The target is the TolA protein from Desulfovibrio, possibly a single domain of it.

Target sequence: MAENKTQDQTPSDDVQKLRTELEAARAETAEARQALQKAEEEQKAAAQEVKTLRKTAAMQAAMEEKRAMHQLRQQEKVLLTINSEPNDSTPVMVSVNGYAYRINRDEPVLVPRAVAEALKLAIMEVPQVKRDPNGQERTVFRHVNRFSFSVETPTENDQAEDA

Starting minibinder sequence: GLEEKKRVYRALKEIAEAILEAYEEKIVESLRAMRILREIIELIDEDLDDEEDEESDEDFNTFASYVADFLIANIEDIEEDRRESERRRRRR

Predicted structure:
């Protein structure tokens, strides 16, 4: 019974084992690379879809704003003068249907009637001391208009047509 | 092609930026319109930075047409404000 078993297979078995391991590692790498490619393609498609949705939203917002602009242009106009306050002569910001108006004080400005109506709705609380029936003083709050302003009907010159 | 789309986008962006600058001069401004214009500019800038043409011609034409129509509406609004400002400056 000879002792040749260990010599004839050892180097060839090691080489075959290494080739098998290399082939397995290549297959795993190929699968991982393919999965990464698919994930990258899906991410790119999702990003494009988001951009398309953002464009659709912007187009709809522009169409709605264009419609609002036309509606405001058709409204009856009034001359509005907002008075300065002792410590505040800065422009007043008024928002109507998504339009923000920046209105200088102490000068008449031609604005849609809705702007003047919005100013009427601006209310603030002012403290007032009252005495109840028991003689105790307490602070209550009154509601007053936030702004002092006047509204006038425009004359023909104020509304000037290109005629 | 991609270069023709980019030329259109650059022109639309330039007009939109001019409108934004004009709105800063108005006595009455549409803050919502300005916000929409800024979003449109951002979307155009993203497309100007793209190196590949990923937008269909139909989608491009639709978006560009809506933007152009919106720019016209804003220009008309600014022109009306300028006429009103001229009248106030002349004072009776």
């Amino acid at each position: 019974m000879a002792e040749n078993k260990t010599q004839d297979q050892t180097p060839s078995d090691d080489v075959q084992k290494l080739r098998t391991e290399l082939e397995a590692a290549r297959a795993e790498t190929a699968e991982a690379r393919q999965a990464l490619q698919k994930a990258e393609e899906e991410q790119k498609a999702a990003a494009q879809e988001v951009k398309t949705l953002r464009k659709t939203a912007a187009m709809q917002a522009a169409m709605e704003e264009k419609r609002a602009m036309h509606q405001l242009r058709q409204q009856e106009k009034v001359l509005l003068t907002i008075n300065s306050e002792p410590n505040d002569s800065t422009p007043v910001m008024v928002s109507v249907n998504g339009y923000a108006y920046r209105i200088n004080r102490d000068e008449p400005v031609l604005v849609p009637r809705a702007v003047a109506e919005a100013l009427k709705l601006a209310i603030m609380e002012v403290p007032q001391v009252k005495r109840d029936p028991n003689g105790q003083e307490r602070t209550v709050f009154r509601h007053v208009n936030r702004f002092s302003f006047s509204v006038e009907t425009p004359t023909e010159n104020d509304q000037a047509e290109d005629a | 092609g991609l270069e023709e789309k980019k030329r259109v986008y650059r022109a639309l962006k330039e007009i939109a930026e001019a409108i934004l600058e004009a709105y800063e001069e108005k006595i009455v401004e549409s803050l919502r319109a300005m916000r929409i214009l800024r979003e449109i500019i951002e979307l155009i800038d993203e497309d100007l930075d793209d190196e590949e043409d990923e937008e269909s011609d139909e989608d491009f034409n639709t978006f560009a047409s809506y933007v152009a129509d919106f720019l016209i509406a804003n220009i008309e609004d600014i022109e009306e404000d300028r006429r009103e400002s001229e009248r106030r400056r002349r004072r009776r």

Every structure and binding effect here comes from computation, and none has been measured.

## Mutant 1: D50E + D77L

The binder's Asp50, in a loop, forms a salt bridge with target Lys51, and its Asp77, in helix 3, forms one with target Arg73. Would D50E + D77L hurt predicted binding?

Result: No, it is expected to help, and this becomes the working design. Glu50 keeps the loop's bridge. Leu77 grazes target Met69 and Leu72, while binder Glu76 takes over the bridge to Arg73. Leucine may suit those nonpolar neighbours better than a charge does, though neither replacement is tested alone.

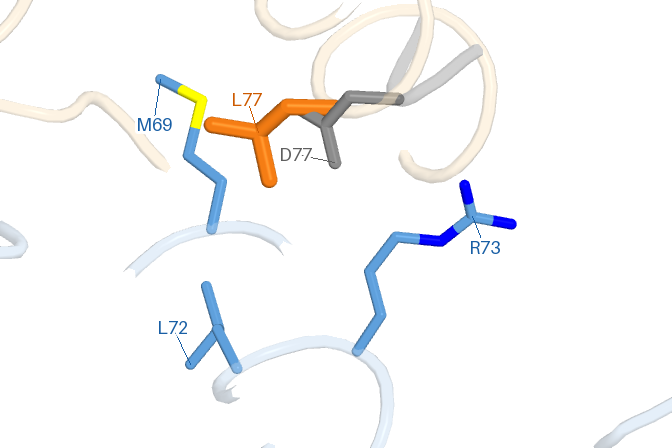
D77L beside target Met69, Leu72 and Arg73, with the old side chain gray, the new one orange and target residues blue. These views use one predicted model apiece and draw its polar contacts as dashes; the text goes by what most predictions agree on, which may be fewer bonds.

## Mutant 2: L31I + F70H

In binder helix 2, Leu31 rests against target Ala100 and shares a backbone hydrogen bond with target Gly98. Phe70, in helix 3, lies against target Ala62 and Glu65. Is predicted binding lost with L31I + F70H?

Result: Yes, modelled binding declines sharply. Ile31 touches target Met93 and Ala100, and His70 keeps the old ring's partners, but backbone bonds to target Gly98, Ala100 and Arg102 disappear. Isoleucine's branch near the backbone may disturb that pairing, or the more polar histidine may pack less well.

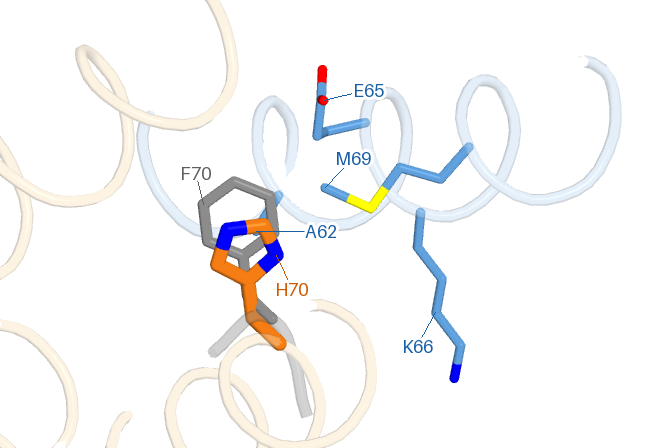
F70H with target Ala62, Glu65, Lys66 and Met69.

## Mutant 3: E29Y

Glu29, in the binder's short strand, pairs backbone to backbone with target Ala100. Is the E29Y version predicted to bind better than the working design?

Result: No, they are computed to be on par, so Glu29 stays. Tyr29 keeps the backbone bond and leans against target Met93 and Ala100, while binder Asp69 loses a salt bridge to target Lys66. This position probably contributes mainly through its backbone.

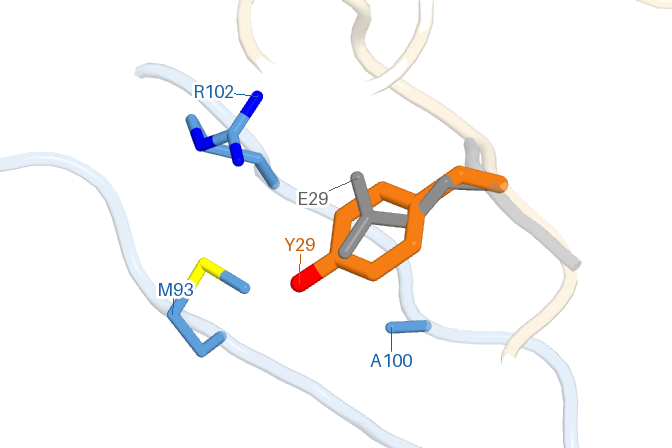
E29Y near target Met93, Ala100 and Arg102.

## Mutant 4: I36M + R87Q

Binder Ile36, in helix 2, nestles against target Ala61, Ala62 and Glu65. Arg87, in helix 3, hydrogen-bonds to the backbone of target Asp158 and Ala160. Is I36M + R87Q expected to outperform the working design?

Result: No, it is predicted to underperform by a wide margin. Met36 retains the alanine contacts but loses Glu65, and Gln87 only brushes target Asn157 and Ala160. A long, flexible methionine may fit the alanine patch poorly, although the lost arginine bonds could also matter.

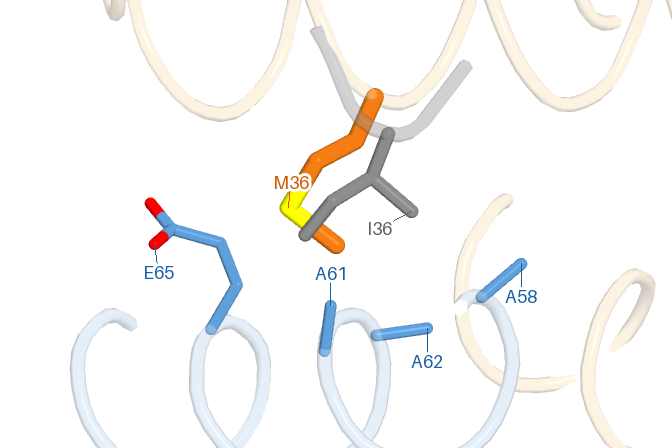
I36M against target Ala58, Ala61, Ala62 and Glu65.

## Mutant 5: R83K

Arg83, in binder helix 3, lies against target Asp162 and forms a salt bridge with it. Does R83K bring a predicted gain in affinity?

Result: No, computed affinity is about the same, and Arg83 stays. Lys83 finds no lasting partner, and hydrogen bonds from binder Glu84 and Arg87 to the backbone of target Leu110 and Asp158 also go. These particular links appear dispensable.

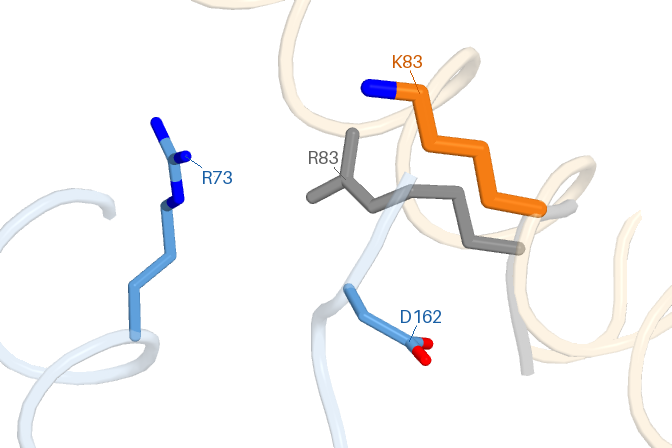
R83K with target Arg73 and Asp162.

## Mutant 6: V28I + I36M

Val28, in the binder's strand, sits against target Tyr99 and Tyr101, while binder Ile36 covers target Ala61, Ala62 and Glu65. Would V28I + I36M weaken the modelled hold on the target?

Result: Yes, it is predicted to hurt badly. The binder cannot be placed reliably, so there are no new contacts to interpret. I36M has now appeared in two much poorer mutants, which casts suspicion on it, but the extra bulk at position 28 may contribute.

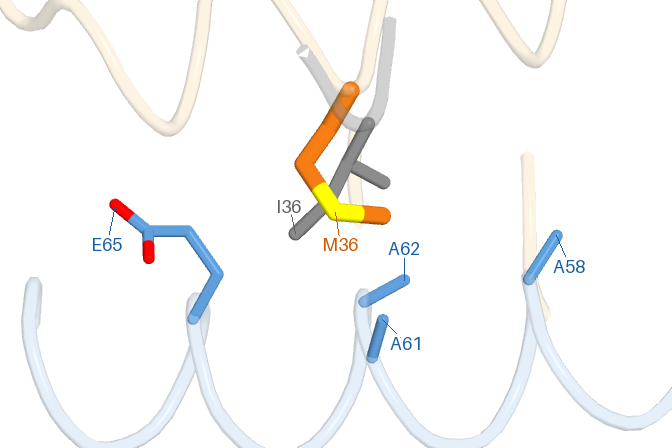
I36M alongside target Ala58, Ala61, Ala62 and Glu65.

## Mutant 7: V28E + E50D

Binder Val28 contacts target Tyr99 and Tyr101, and the binder's loop residue Glu50 pairs with target Lys51. Does V28E + E50D cost any predicted binding?

Result: Yes, computed binding falls steeply. Asp50 keeps its bridge, but Glu28 retains only Tyr101, and binder Lys26 loses its backbone bond to target Arg102. The likelier cause is the charge placed against an aromatic patch, where it would give up favorable contact with water.

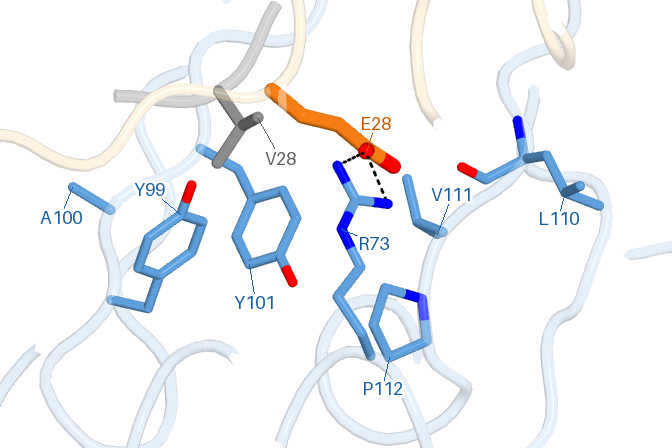
V28E among target Arg73, Tyr99, Ala100, Tyr101, Leu110, Val111 and Pro112.

## Mutant 8: K26E

Lys26, in the loop before the binder's strand, hydrogen-bonds through its backbone to target Arg102. Does K26E make a better predicted binder than the working design?

Result: Yes, it is modelled as the better binder and becomes the working design. Glu26 keeps the same bond. Elsewhere, binder Glu29 settles against target Ala100 and binder Arg88 pairs with target Asp158, while some other polar links drop away. Swapping a positive charge for a negative one near Arg102 plausibly helps, even without a direct salt bridge.

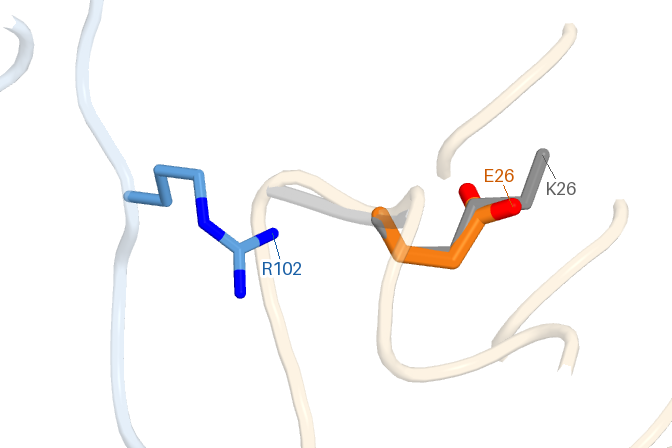
K26E next to target Arg102.

## Mutant 9: E46R + E54D

Binder Glu46, in helix 2, forms a salt bridge with target Arg54, and binder Glu54, in the following loop, forms one with target Lys44. Does E46R + E54D outperform the working design in predicted binding?

Result: No, they are expected to perform alike, and neither replacement is kept. Arg46 puts a like charge near target Arg54, and Asp54 scarcely reaches Lys44. Both bridges seem to add little, as is common for charge pairs exposed to water.

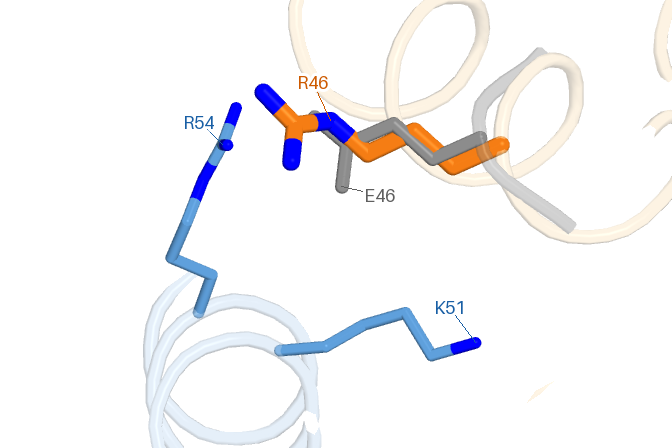
E46R near target Lys51 and Arg54.

## Mutant 10: E29L

The binder's strand residue Glu29 now rests on target Ala100 as well as bonding to its backbone. Is E29L predicted to raise affinity?

Result: No, modelled affinity is essentially unchanged, so Glu29 remains. Leu29 preserves both interactions. With glutamate, tyrosine and leucine all tolerated, the backbone again looks more important here than the side chain.

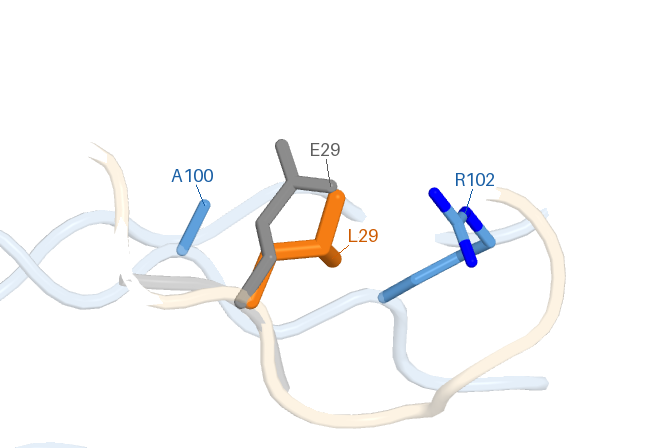
E29L with target Ala100 and Arg102.

## Mutant 11: Y66F

Tyr66, in binder helix 3, lies across target Met59 and Met63. Would Y66F, which removes its hydroxyl, harm predicted binding?

Result: No, the prediction shows no real effect, and Tyr66 stays. Phe66 touches both methionines, suggesting that the ring supplies the packing and the hydroxyl is optional.

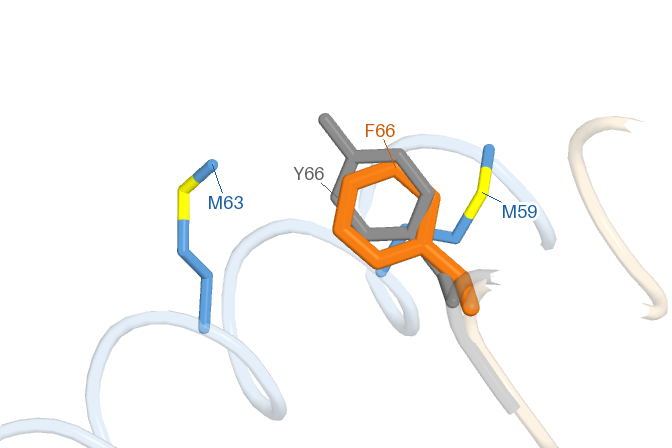
Y66F against target Met59 and Met63.

## Mutant 12: E24R + E46D

Binder Glu24, in helix 1, bonds through its backbone to target Arg102, while binder Glu46 pairs with target Arg54. Is modelled binding lost with E24R + E46D?

Result: No, it is predicted to be preserved, and the working design stands. Arg24 keeps the backbone bond, which needs no particular side chain, and the shorter Asp46 still reaches Arg54.

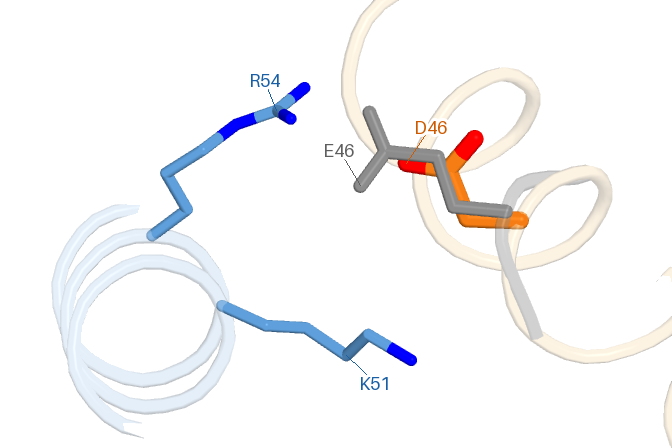
E46D beside target Lys51 and Arg54.

## Mutant 13: E84V

Glu84, in binder helix 3, leans on target Leu110. Is the E84V version expected to bind better than the working design?

Result: No, the two are predicted to be level, so Glu84 stays. Val84 also touches Leu110, and a few contacts shift elsewhere. The carbon portion of glutamate may already provide what this contact needs.

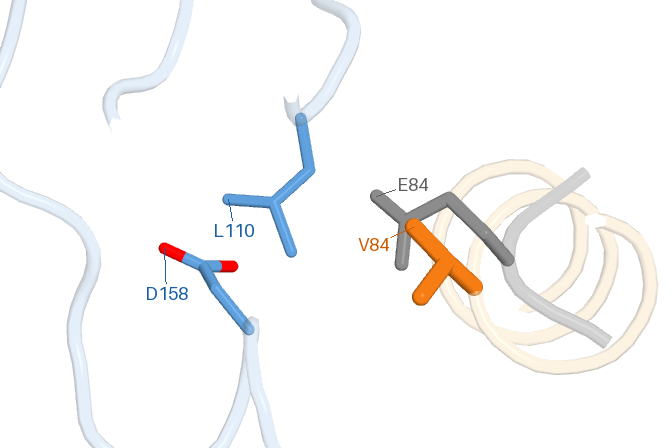
E84V with target Leu110 and Asp158.

## Mutant 14: S85Q + R88L

Toward the end of binder helix 3, Ser85 has no consistent target contact, and Arg88 forms a salt bridge with target Asp158. Is S85Q + R88L predicted to outperform the working design?

Result: Yes, it comes out ahead in computed binding and becomes the working design. Gln85 touches target Leu110 and hydrogen-bonds to its backbone. Leu88 tucks against target Leu79, Pro108, Val109 and Asp158. Nonpolar packing and a new hydrogen bond probably outweigh the lost bridge, though each replacement's share is unknown.

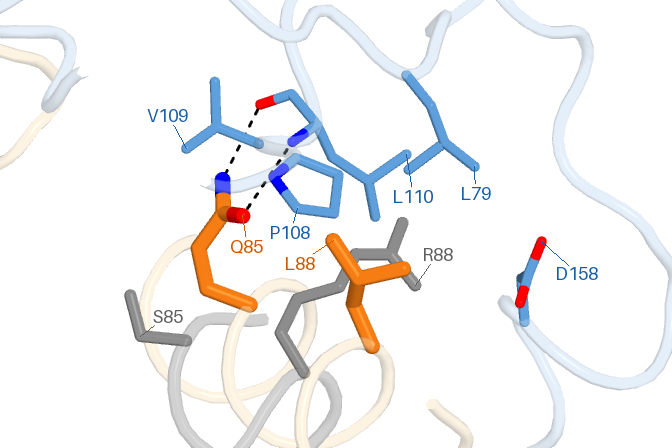
S85Q + R88L with target Leu79, Pro108, Val109, Leu110 and Asp158, the old binder laid onto the new pose.

## Mutant 15: I40V + N74D

Binder Ile40, in helix 2, just skims target Ala58, and Asn74, in helix 3, lightly touches target Met69. Does I40V + N74D increase predicted affinity?

Result: No, computed affinity holds about steady, and neither replacement is kept. Val40 has no stable target contact, while Asp74 still grazes Met69. Both positions seem too peripheral for these changes to matter.

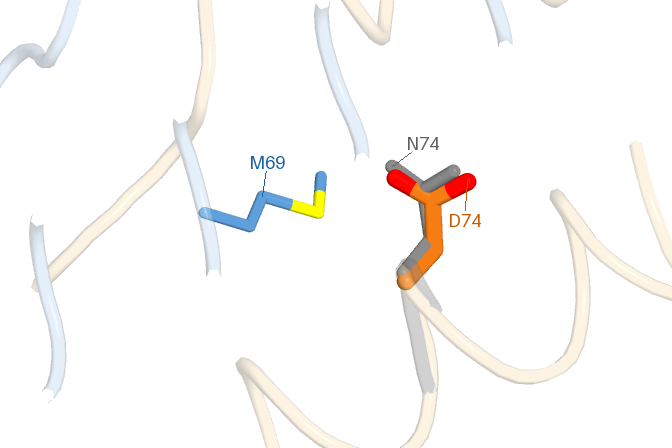
N74D next to target Met69.

## Mutant 16: E76Q + L88I

In binder helix 3, Glu76 pairs with target Arg73, and Leu88 contacts target Leu79, Pro108, Val109 and Asp158. Would E76Q + L88I hurt modelled binding?

Result: No, little effect is expected, and the working design is retained. Gln76 makes only glancing contact with Arg73, and Ile88 keeps all of leucine's partners except Val109. The bridge appears expendable, and either branched nonpolar residue seems to serve at position 88.

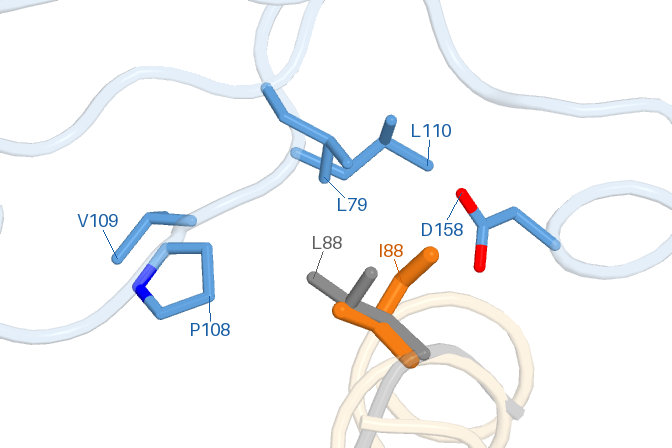
L88I among target Leu79, Pro108, Val109, Leu110 and Asp158.

## What this target wants

The best design of the series carries K26E + D50E + D77L + S85Q + R88L. It is predicted to bind far better than the start, and its interface is modelled with confidence.

Final sequence: GLEEKKRVYRALKEIAEAILEAYEEEIVESLRAMRILREIIELIDEDLDEEEDEESDEDFNTFASYVADFLIANIELIEEDRREQERLRRRR

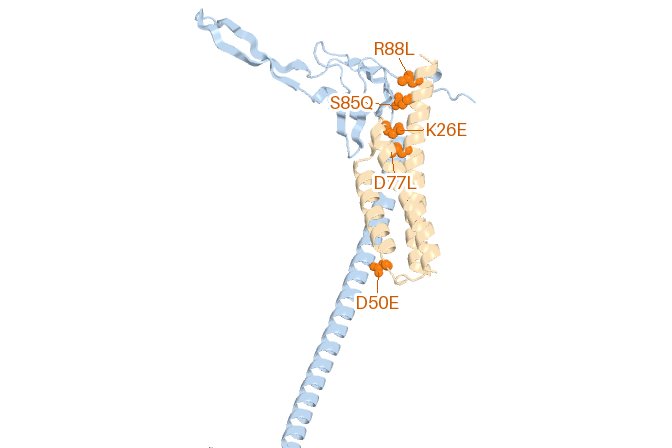
The whole final complex, with the target pale blue, the binder pale orange and side chains that differ from the start as orange spheres.

The predictions favor a binder whose residues 27 to 31 pair with the backbone of target Gly98, Ala100 and Arg102, supported by well-fitted nonpolar side chains. Binder Val28 meets target Tyr99 and Tyr101, Leu31 meets target Ala100, and Ile36 and Phe70 cover the target helix around Ala62. Every large predicted loss involves at least one of these four positions, although always in a double mutant.

They also favor an acidic residue at binder position 26, near target Arg102. Along helix 3, the preferred combination has leucine at 77 beside target Met69, glutamine at 85 reaching the backbone of target Leu110, and leucine or isoleucine at 88 against target Leu79 and Pro108. Tyrosine or phenylalanine serves at 66, and positions 29, 46 and 84 tolerate quite different side chains.

The changes to avoid, with the caution due to paired replacements, are charge or extra bulk at 28, isoleucine at 31, methionine at 36 and histidine at 70. Several outlying salt bridges can be given up at little predicted cost, so backbone pairing and nonpolar fit deserve priority.